# Reading a Nanobody Interface on an Archaeal DUF2283 Protein

A binding site made of strand and loop poses several chemical problems at once. Its exposed backbone needs hydrogen-bond partners, its greasy side chains need cover, and its acidic groups are costly to pull out of water. This site, on a DUF2283 domain-containing protein from Archaea, has all three features, and the binder is a 125-residue nanobody.

Target sequence: MNKFNFDYSEYSDILHIHKDGYVTKGSAEVGDFTLDFDSNEEIVGIEIENASEFFNNLDIDKVSLNEMKGAEFVIDKRNPQCNLIFLKLQLQNSIKKIPIPMPVVA

Starting nanobody: QVQLVESGGGSVQAGGSLRLSCAASGQTSSIRTVGWFRQAPGKEREGVAALITSDGSTYYADSVKGRFTVSLDNAKNTVYLQMNSLKPEDTALYYCAAARLKIRGPYLQGLYDYWGQGTQVTVSA

Modelled complex:
Amino acid sequence: MNKFNFDYSEYSDILHIHKDGYVTKGSAEVGDFTLDFDSNEEIVGIEIENASEFFNNLDIDKVSLNEMKGAEFVIDKRNPQCNLIFLKLQLQNSIKKIPIPMPVVA
Amino acid sequence: QVQLVESGGGSVQAGGSLRLSCAASGQTSSIRTVGWFRQAPGKEREGVAALITSDGSTYYADSVKGRFTVSLDNAKNTVYLQMNSLKPEDTALYYCAAARLKIRGPYLQGLYDYWGQGTQVTVSA
Repeated sequence: MNKFNFDYSEYSDILHIHKDGYVTKGSAEVGDFTLDFDSNEEIVGIEIENASEFFNNLDIDKVSLNEMKGAEFVIDKRNPQCNLIFLKLQLQNSIKKIPIPMPVVA
Repeated sequence: QVQLVESGGGSVQAGGSLRLSCAASGQTSSIRTVGWFRQAPGKEREGVAALITSDGSTYYADSVKGRFTVSLDNAKNTVYLQMNSLKPEDTALYYCAAARLKIRGPYLQGLYDYWGQGTQVTVSA
């Protein structure tokens, strides 16, 4: 399993999750999400703007984001029509698994 | 639907210059990124440059940085690739591509929605 680095800034309200040891070569913006890609066009990072608003709709408040102990993601490519990104957030008292469907680029 | 038509390809000697044009038509208001890609015989297609239409930000592959410049003429719905100090290694079929996403970098060809037919650039030693 790859290690992840994460950061949530209450000031900017941005959650950033990145695979440790991977280098970003480009990025693409999809809504409030920015996907970072390496030289093989694999997703190596995710940046979520307006994170408190996004996660509040999932009953994860700003305090929980500030106190988060871990964050990682897994990309499920089994559906050729749509990549599915699973976020796994280790909050202080719980673990949340959040599926995010993303369009597959042909 | 968006249609892209490249022009300006041709033959030049090493050290020379060419300017490629990419004229866009159709539902162009949806385009957020225009990119230039190239494919030499026997090689995979590779990214050359990209331009973000909303703010004019540009990105270049390392192999062309400092020699190539991408620009946009909004009035003509046309993106240009100015190629200076051309080398034989720049010989390739050059493609214009457009995406509905903002793509920051010249590499992510799989994210481009519309493609032109290509224009040949040949650089002789």

Every structure and binding change here comes from computation, not from experiment. Residues are numbered sequentially along each chain, without an antibody numbering scheme.

The starting design binds through its CDR3 loop. Lys102 and Arg104 pair backbone to backbone with the target's Glu29 and Ser27, and Gln109 hydrogen-bonds through its backbone to the target's Glu41. The binder's Leu101, Tyr107, Leu108 and Leu111 supply much of the packing.

Each candidate is made from, and compared with, the best design so far, called the template. Swaps are always in the nanobody, and in CDR3 unless noted.

## 1. What does an aromatic ring do at position 101?

Prediction: L101F is tolerated, with no clear gain. Leu101 rests on the target's Val30, and the phenylalanine reaches Glu29 as well. The pose shifts: the binder's Leu108 gains a backbone hydrogen bond to Glu41, while Leu111 trades the target's Phe37 for Pro103. Gains and losses appear to cancel, and the template stays.

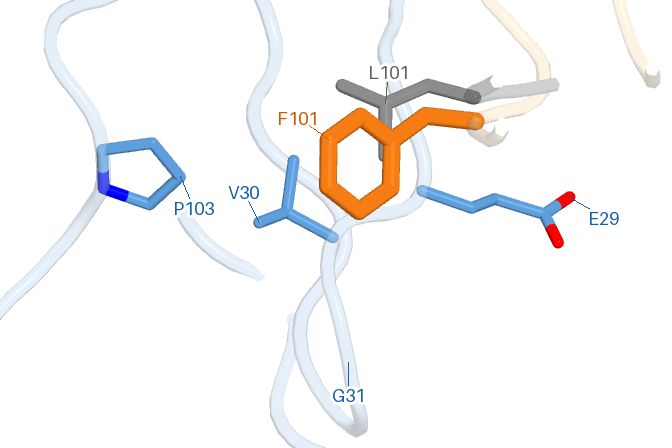
L101F beside the target's Glu29, Val30 and Pro103, with the old side chain gray, the new one orange and target residues blue. Dashes in these pictures mark polar contacts in a single prediction; the discussion ignores those that don't recur across predictions.

## 2. What happens when Arg104 becomes serine?

Prediction: R104S is tolerated, leaving the template in place. The salt bridge to the target's Glu29 disappears, but the backbone hydrogen bond to Ser27 survives. The binder's Lys102 takes up a salt bridge with Glu29, which may be why the arginine is dispensable.

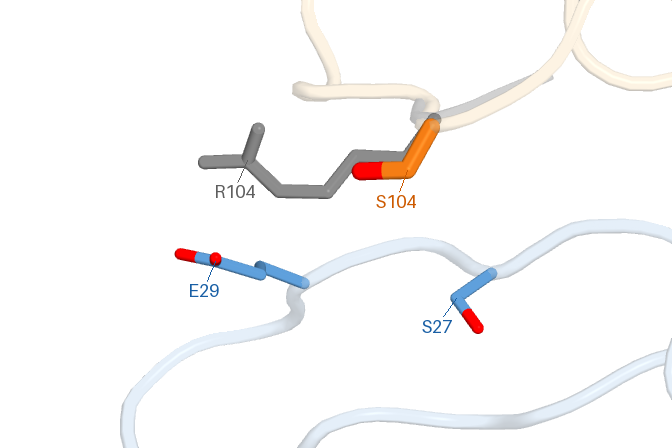
R104S with the target's Ser27 and Glu29.

## 3. How does lysine fare at position 101?

Prediction: L101K is damaging. The leucine's contact with the target's Val30 gives way to a complex that cannot be modelled reliably. A charged amine is plausibly a poor partner for valine, even with the acidic Glu29 next door.

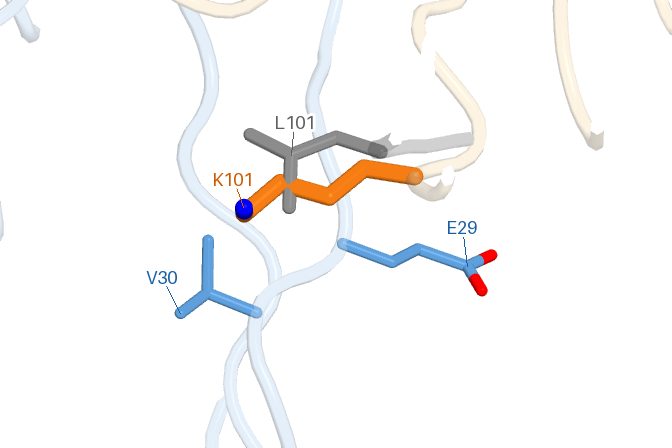
L101K with the target's Glu29 and Val30.

## 4. And methionine at the same position?

Prediction: L101M is damaging. No dependable binding mode emerges, so contacts cannot explain the loss. Methionine is nonpolar, which suggests that covering the target's Val30 takes more than grease, perhaps the firmer shape of a branch or ring.

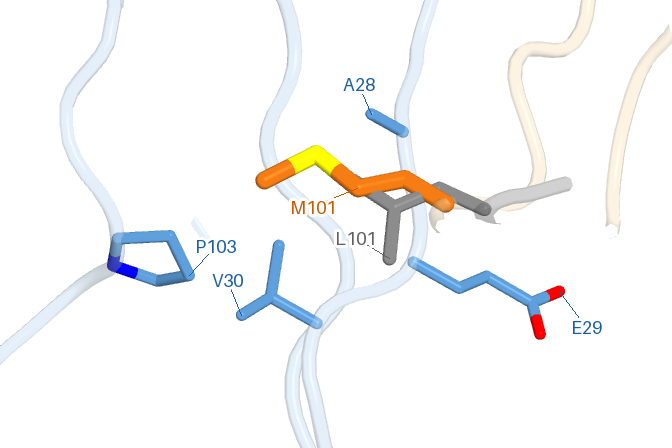
L101M among the target's Ala28, Glu29, Val30 and Pro103.

## 5. What comes of redistributing bulk along the loop?

Prediction: Together, R104S, L108G, L111F and D113G are advantageous, and this candidate becomes the template.

Phe111 lies against the target's Ala28, Leu35 and Phe37, a nonpolar patch well suited to a ring, where leucine met Phe37 and Val105. Gly108 gives up leucine's packing around the target's Gly26, Ser27, Phe37 and Glu41, but hydrogen-bonds to Glu41 through its backbone. Ser104 keeps the backbone link to Ser27, and Gly113 grazes the target's Val105 and Ala106, where aspartate had no lasting contact.

The binder's Ile103 and Tyr107 also settle onto Phe37, with Tyr107 reaching Ser39 too. The loop seems to fit more closely, though this candidate cannot assign the credit to any one swap.

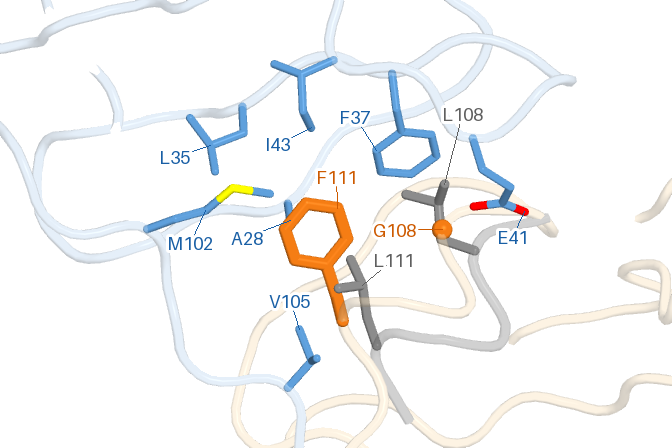
L111F and L108G with target residues including Ala28, Leu35, Phe37 and Glu41.

## 6. What if three side chains grow and Tyr112 becomes glutamine?

Prediction: The set L101F, S104M, G108I and Y112Q is severely damaging, and the docking becomes uncertain. In the template, Leu101 covers the target's Val30, Ser104 and Gly108 bond through their backbones, and Tyr112 skims the target's Val105. Isoleucine might crowd the approach to Glu41, but the cause is not isolated.

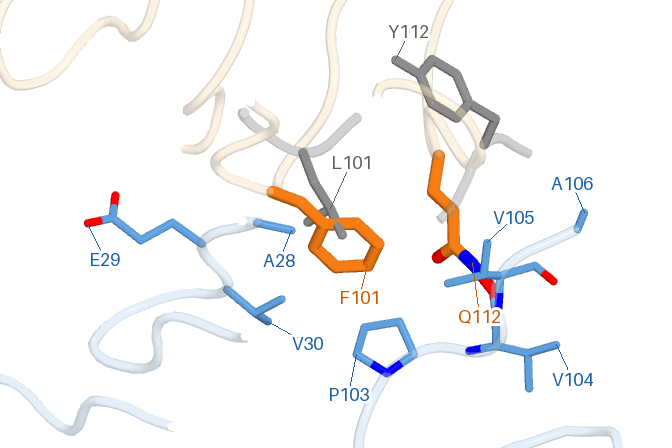
L101F and Y112Q near the target's Val30, Pro103 and Val105.

## 7. What follows from replacing two tyrosines and two small residues?

Prediction: Combining S104V, Y107R, G110M and Y112S is very damaging, with no trustworthy complex. Tyr107 had lain across the target's Lys25, Phe37 and Ser39, and arginine would replace that ring with a positive charge near a lysine. That is only one suspect, since the residues facing the target's Ser27, Glu41 and Val105 change too.

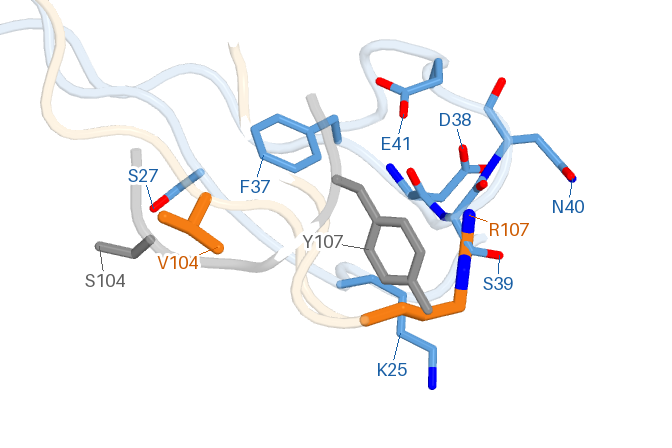
Y107R and S104V laid onto the earlier design's pose, near the target's Lys25, Ser27, Phe37 and Ser39.

## 8. What does methionine do in place of Gly110?

Prediction: G110M alone is advantageous and joins the template. Glycine only brushes the target's Glu41, whereas methionine lies along Glu41 and reaches Ile43. Its flexible, nonpolar chain probably covers surface that was left open. A swap from a damaging set can evidently be useful on its own.

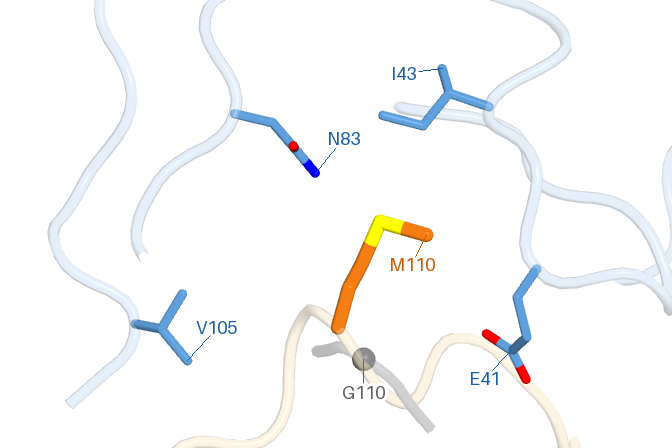
G110M with the target's Glu41, Ile43, Asn83 and Val105.

## 9. How do arginines fare near the target's Glu41?

Prediction: G105M, Y107H, G108R and Q109R are severely damaging as a group. The modelled complex is unreliable, despite the apparent charge match. The template's Gly108 and Gln109 hold the target's Glu41 through their backbones, Gly105 sits close to Lys25 and Gly26, and Tyr107 covers Phe37. Long side chains in place of glycines may distort this stretch.

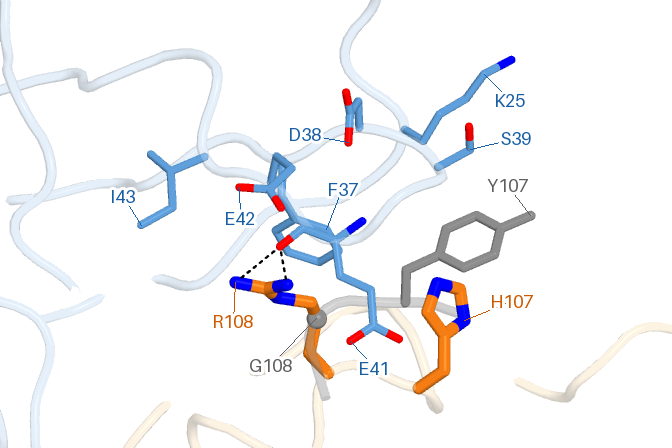
Y107H and G108R near the target's Lys25, Phe37, Ser39 and Glu41.

## 10. What about a ring at position 113?

Prediction: G113F is damaging. Glycine lightly touches the target's Val105 and Ala106, yet the much larger phenylalanine makes no persistent contact. The position may lack room, or may need glycine's backbone freedom.

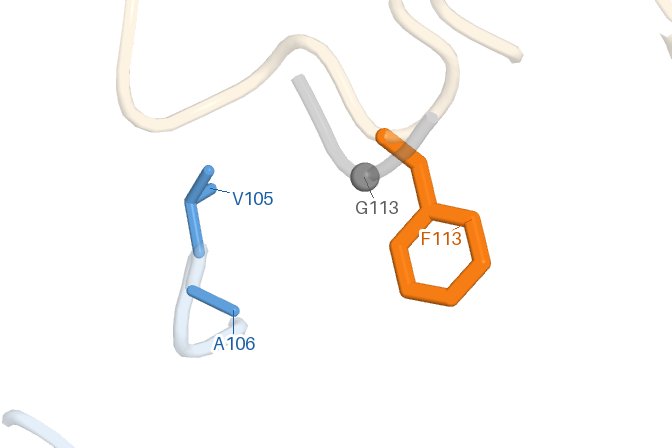
G113F with the target's Val105 and Ala106.

## 11. How does a more polar loop behave?

Prediction: Heavy damage follows from K102R, S104N, F111N and Y112K, and the binder's placement becomes doubtful. Lys102 and Ser104 had paired with the target's strand at Glu29 and Ser27, while Tyr112 had little contact. Replacing the ring over Ala28, Leu35 and Phe37 with a small amide is a plausible cause, though not tested alone.

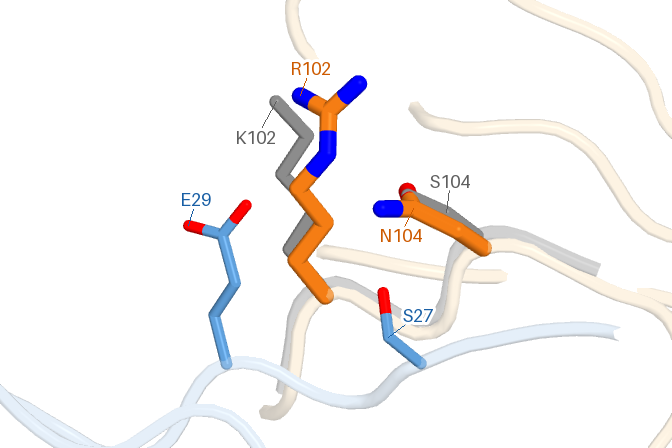
K102R and S104N laid onto the earlier design's pose, with the target's Ser27 and Glu29.

## 12. What does phenylalanine at 101 do in the current template?

Prediction: This time L101F is advantageous, and it is carried forward. Leu101 now touches the target's Val30 and Pro103, and the ring keeps both while extending to Val105. The binder's Tyr114 also gains contact with the target's Ala106.

The same swap is merely tolerated in candidate 1. The intervening changes presumably position the loop so that a ring can bridge the target's strand and its C-terminal tail.

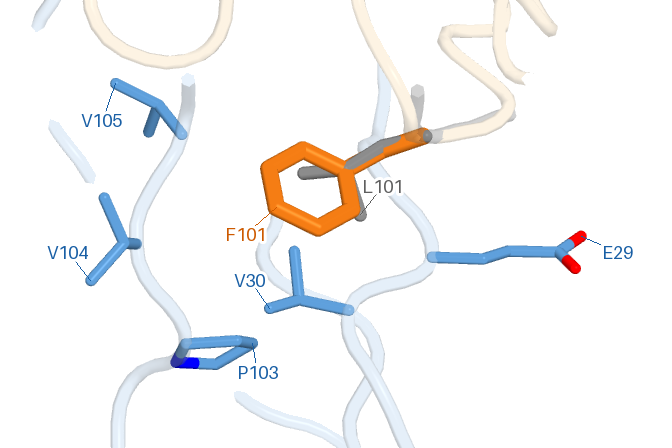
L101F among the target's Val30, Pro103, Val104 and Val105.

## 13. Does a larger residue at position 34 matter?

Prediction: V34L, in CDR1, is tolerated but not adopted. Neither valine nor leucine has sustained contact with the target, so the extra carbon has nothing there to cover.

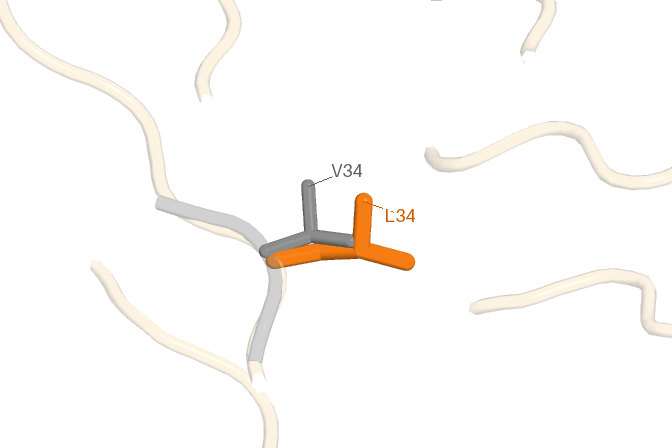
V34L, with no target residue close enough to draw.

## 14. What happens when new charges enter the loop?

Prediction: The combination of F101R, G108D, M110L and Y112S is strongly damaging and yields no convincing complex. Arginine replaces the ring on the target's Val30, Pro103 and Val105, and aspartate brings negative charge toward Glu41. Either could hurt. Met110, by now against the target's Ile43 and Asn83, and the lightly engaged Tyr112 also change, so the blame cannot be divided.

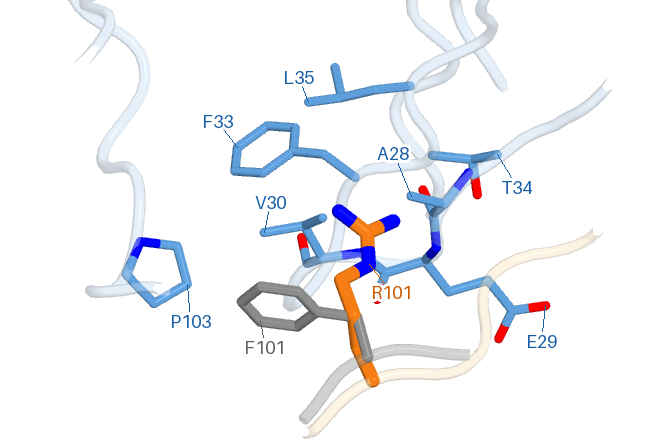
F101R laid onto the earlier design's pose, near the target's Val30, Leu35 and Pro103.

## 15. How does lysine compare with Arg32?

Prediction: R32K is tolerated, and the template is unchanged. This CDR1 swap keeps the positive charge, and neither side chain engages the target steadily.

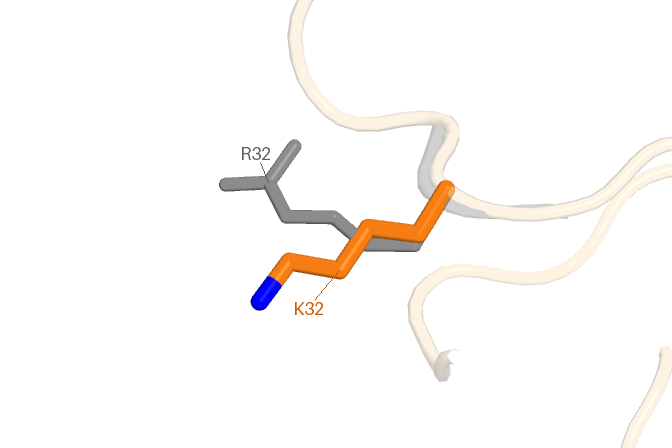
R32K, with no target residue near enough to be shown.

## 16. What if position 113 returns to aspartate?

Prediction: The reversal G113D is damaging. Aspartate still grazes the target's Val105 but no longer Ala106, and the binder's Phe101 loses its contact with Val105. Since phenylalanine also does worse than glycine here, having a side chain at all may be the problem. This suggests that D113G contributed to the gain in candidate 5.

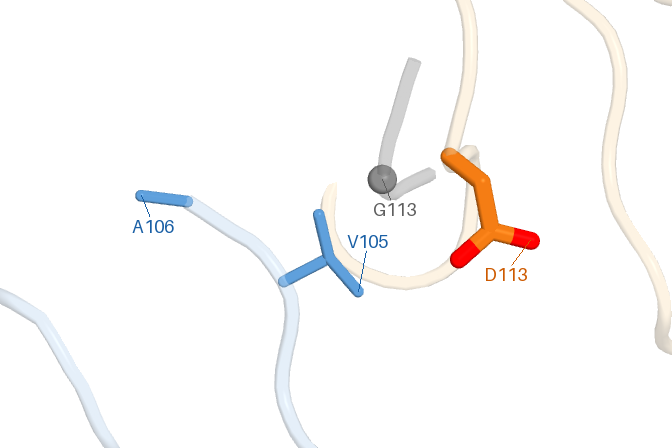
G113D with the target's Val105 and Ala106.

## 17. What does a hydroxyl on the ring at 111 change?

Prediction: F111Y is damaging. Phe111 in this template touches the target's Ala28, Val30, Leu35, Phe37 and Ile43, and tyrosine loses Val30 and Ile43. The binder's Met110 also leaves Ile43, and Gln109 no longer packs against Glu41. The hydroxyl probably fits poorly in this nonpolar hollow and displaces the neighboring loop.

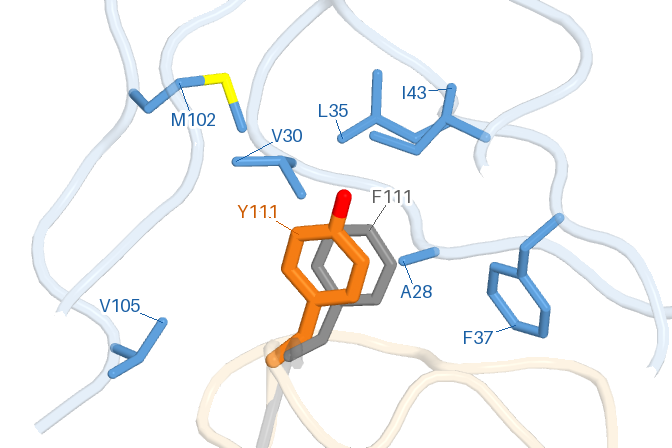
F111Y among the target's Ala28, Val30, Leu35, Phe37 and Ile43.

## 18. What if the ring and the arginine change position?

Prediction: R100N, M110F, F111N and G113R together are severely damaging, leaving the binding mode unresolved. Arg100 had hydrogen-bonded to the backbone of the target's Val104 and rested on Ala106. Met110's fit against Ile43, Phe111's nonpolar contacts and the glycine beside the target's tail are all altered at once, so several causes are possible.

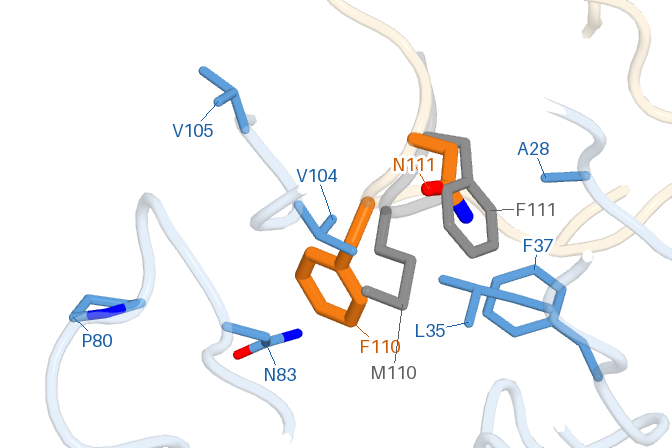
F111N and M110F near the target's Ala28, Leu35, Phe37 and Asn83.

## The resulting design

The best design is candidate 12, carrying L101F, R104S, L108G, G110M, L111F and D113G. It is predicted to bind far better than the starting nanobody, with a confidently modelled interface.

Final sequence: QVQLVESGGGSVQAGGSLRLSCAASGQTSSIRTVGWFRQAPGKEREGVAALITSDGSTYYADSVKGRFTVSLDNAKNTVYLQMNSLKPEDTALYYCAAARFKISGPYGQMFYGYWGQGTQVTVSA

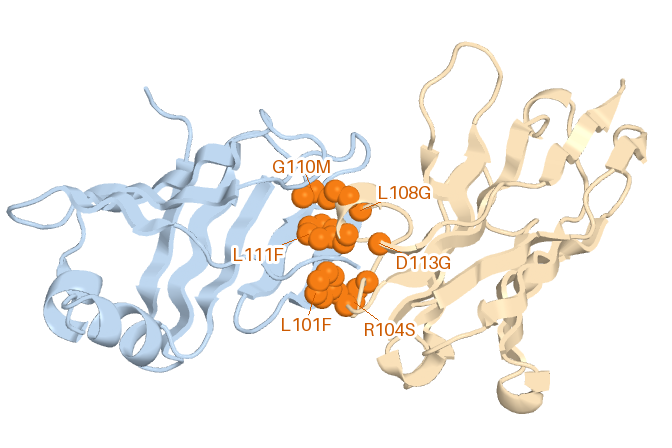
The whole final complex, with the target pale blue, the binder pale orange and side chains that differ from the start as orange spheres.

## What this target wants

The predictions favor a CDR3 that combines nonpolar cover with backbone hydrogen bonds. Phenylalanine at binder position 111 sits among the target's Ala28, Val30, Leu35, Phe37 and Ile43, with the binder's Ile103 and Tyr107 adding cover on Phe37. Methionine at 110 reaches the target's Ile43 and Asn83. Phenylalanine at 101 spans the target's Val30, Pro103 and Val105, but helps only in the remodelled loop.

The polar anchors are largely backbone: the binder's Lys102 and Ser104 to the target's Glu29 and Ser27, and Gly108 and Gln109 to Glu41. Arginine at 104 is optional. Arg100 and Tyr114 hold the target's tail, and glycine is favored beside it at binder position 113.

The predictions argue against lysine or methionine at 101, tyrosine at 111, and aspartate or phenylalanine at 113. Replacing Tyr107 or enlarging Gly108 also looks risky, though that evidence comes only from combined swaps. The conservative CDR1 swaps, away from the interface, offer no predicted gain.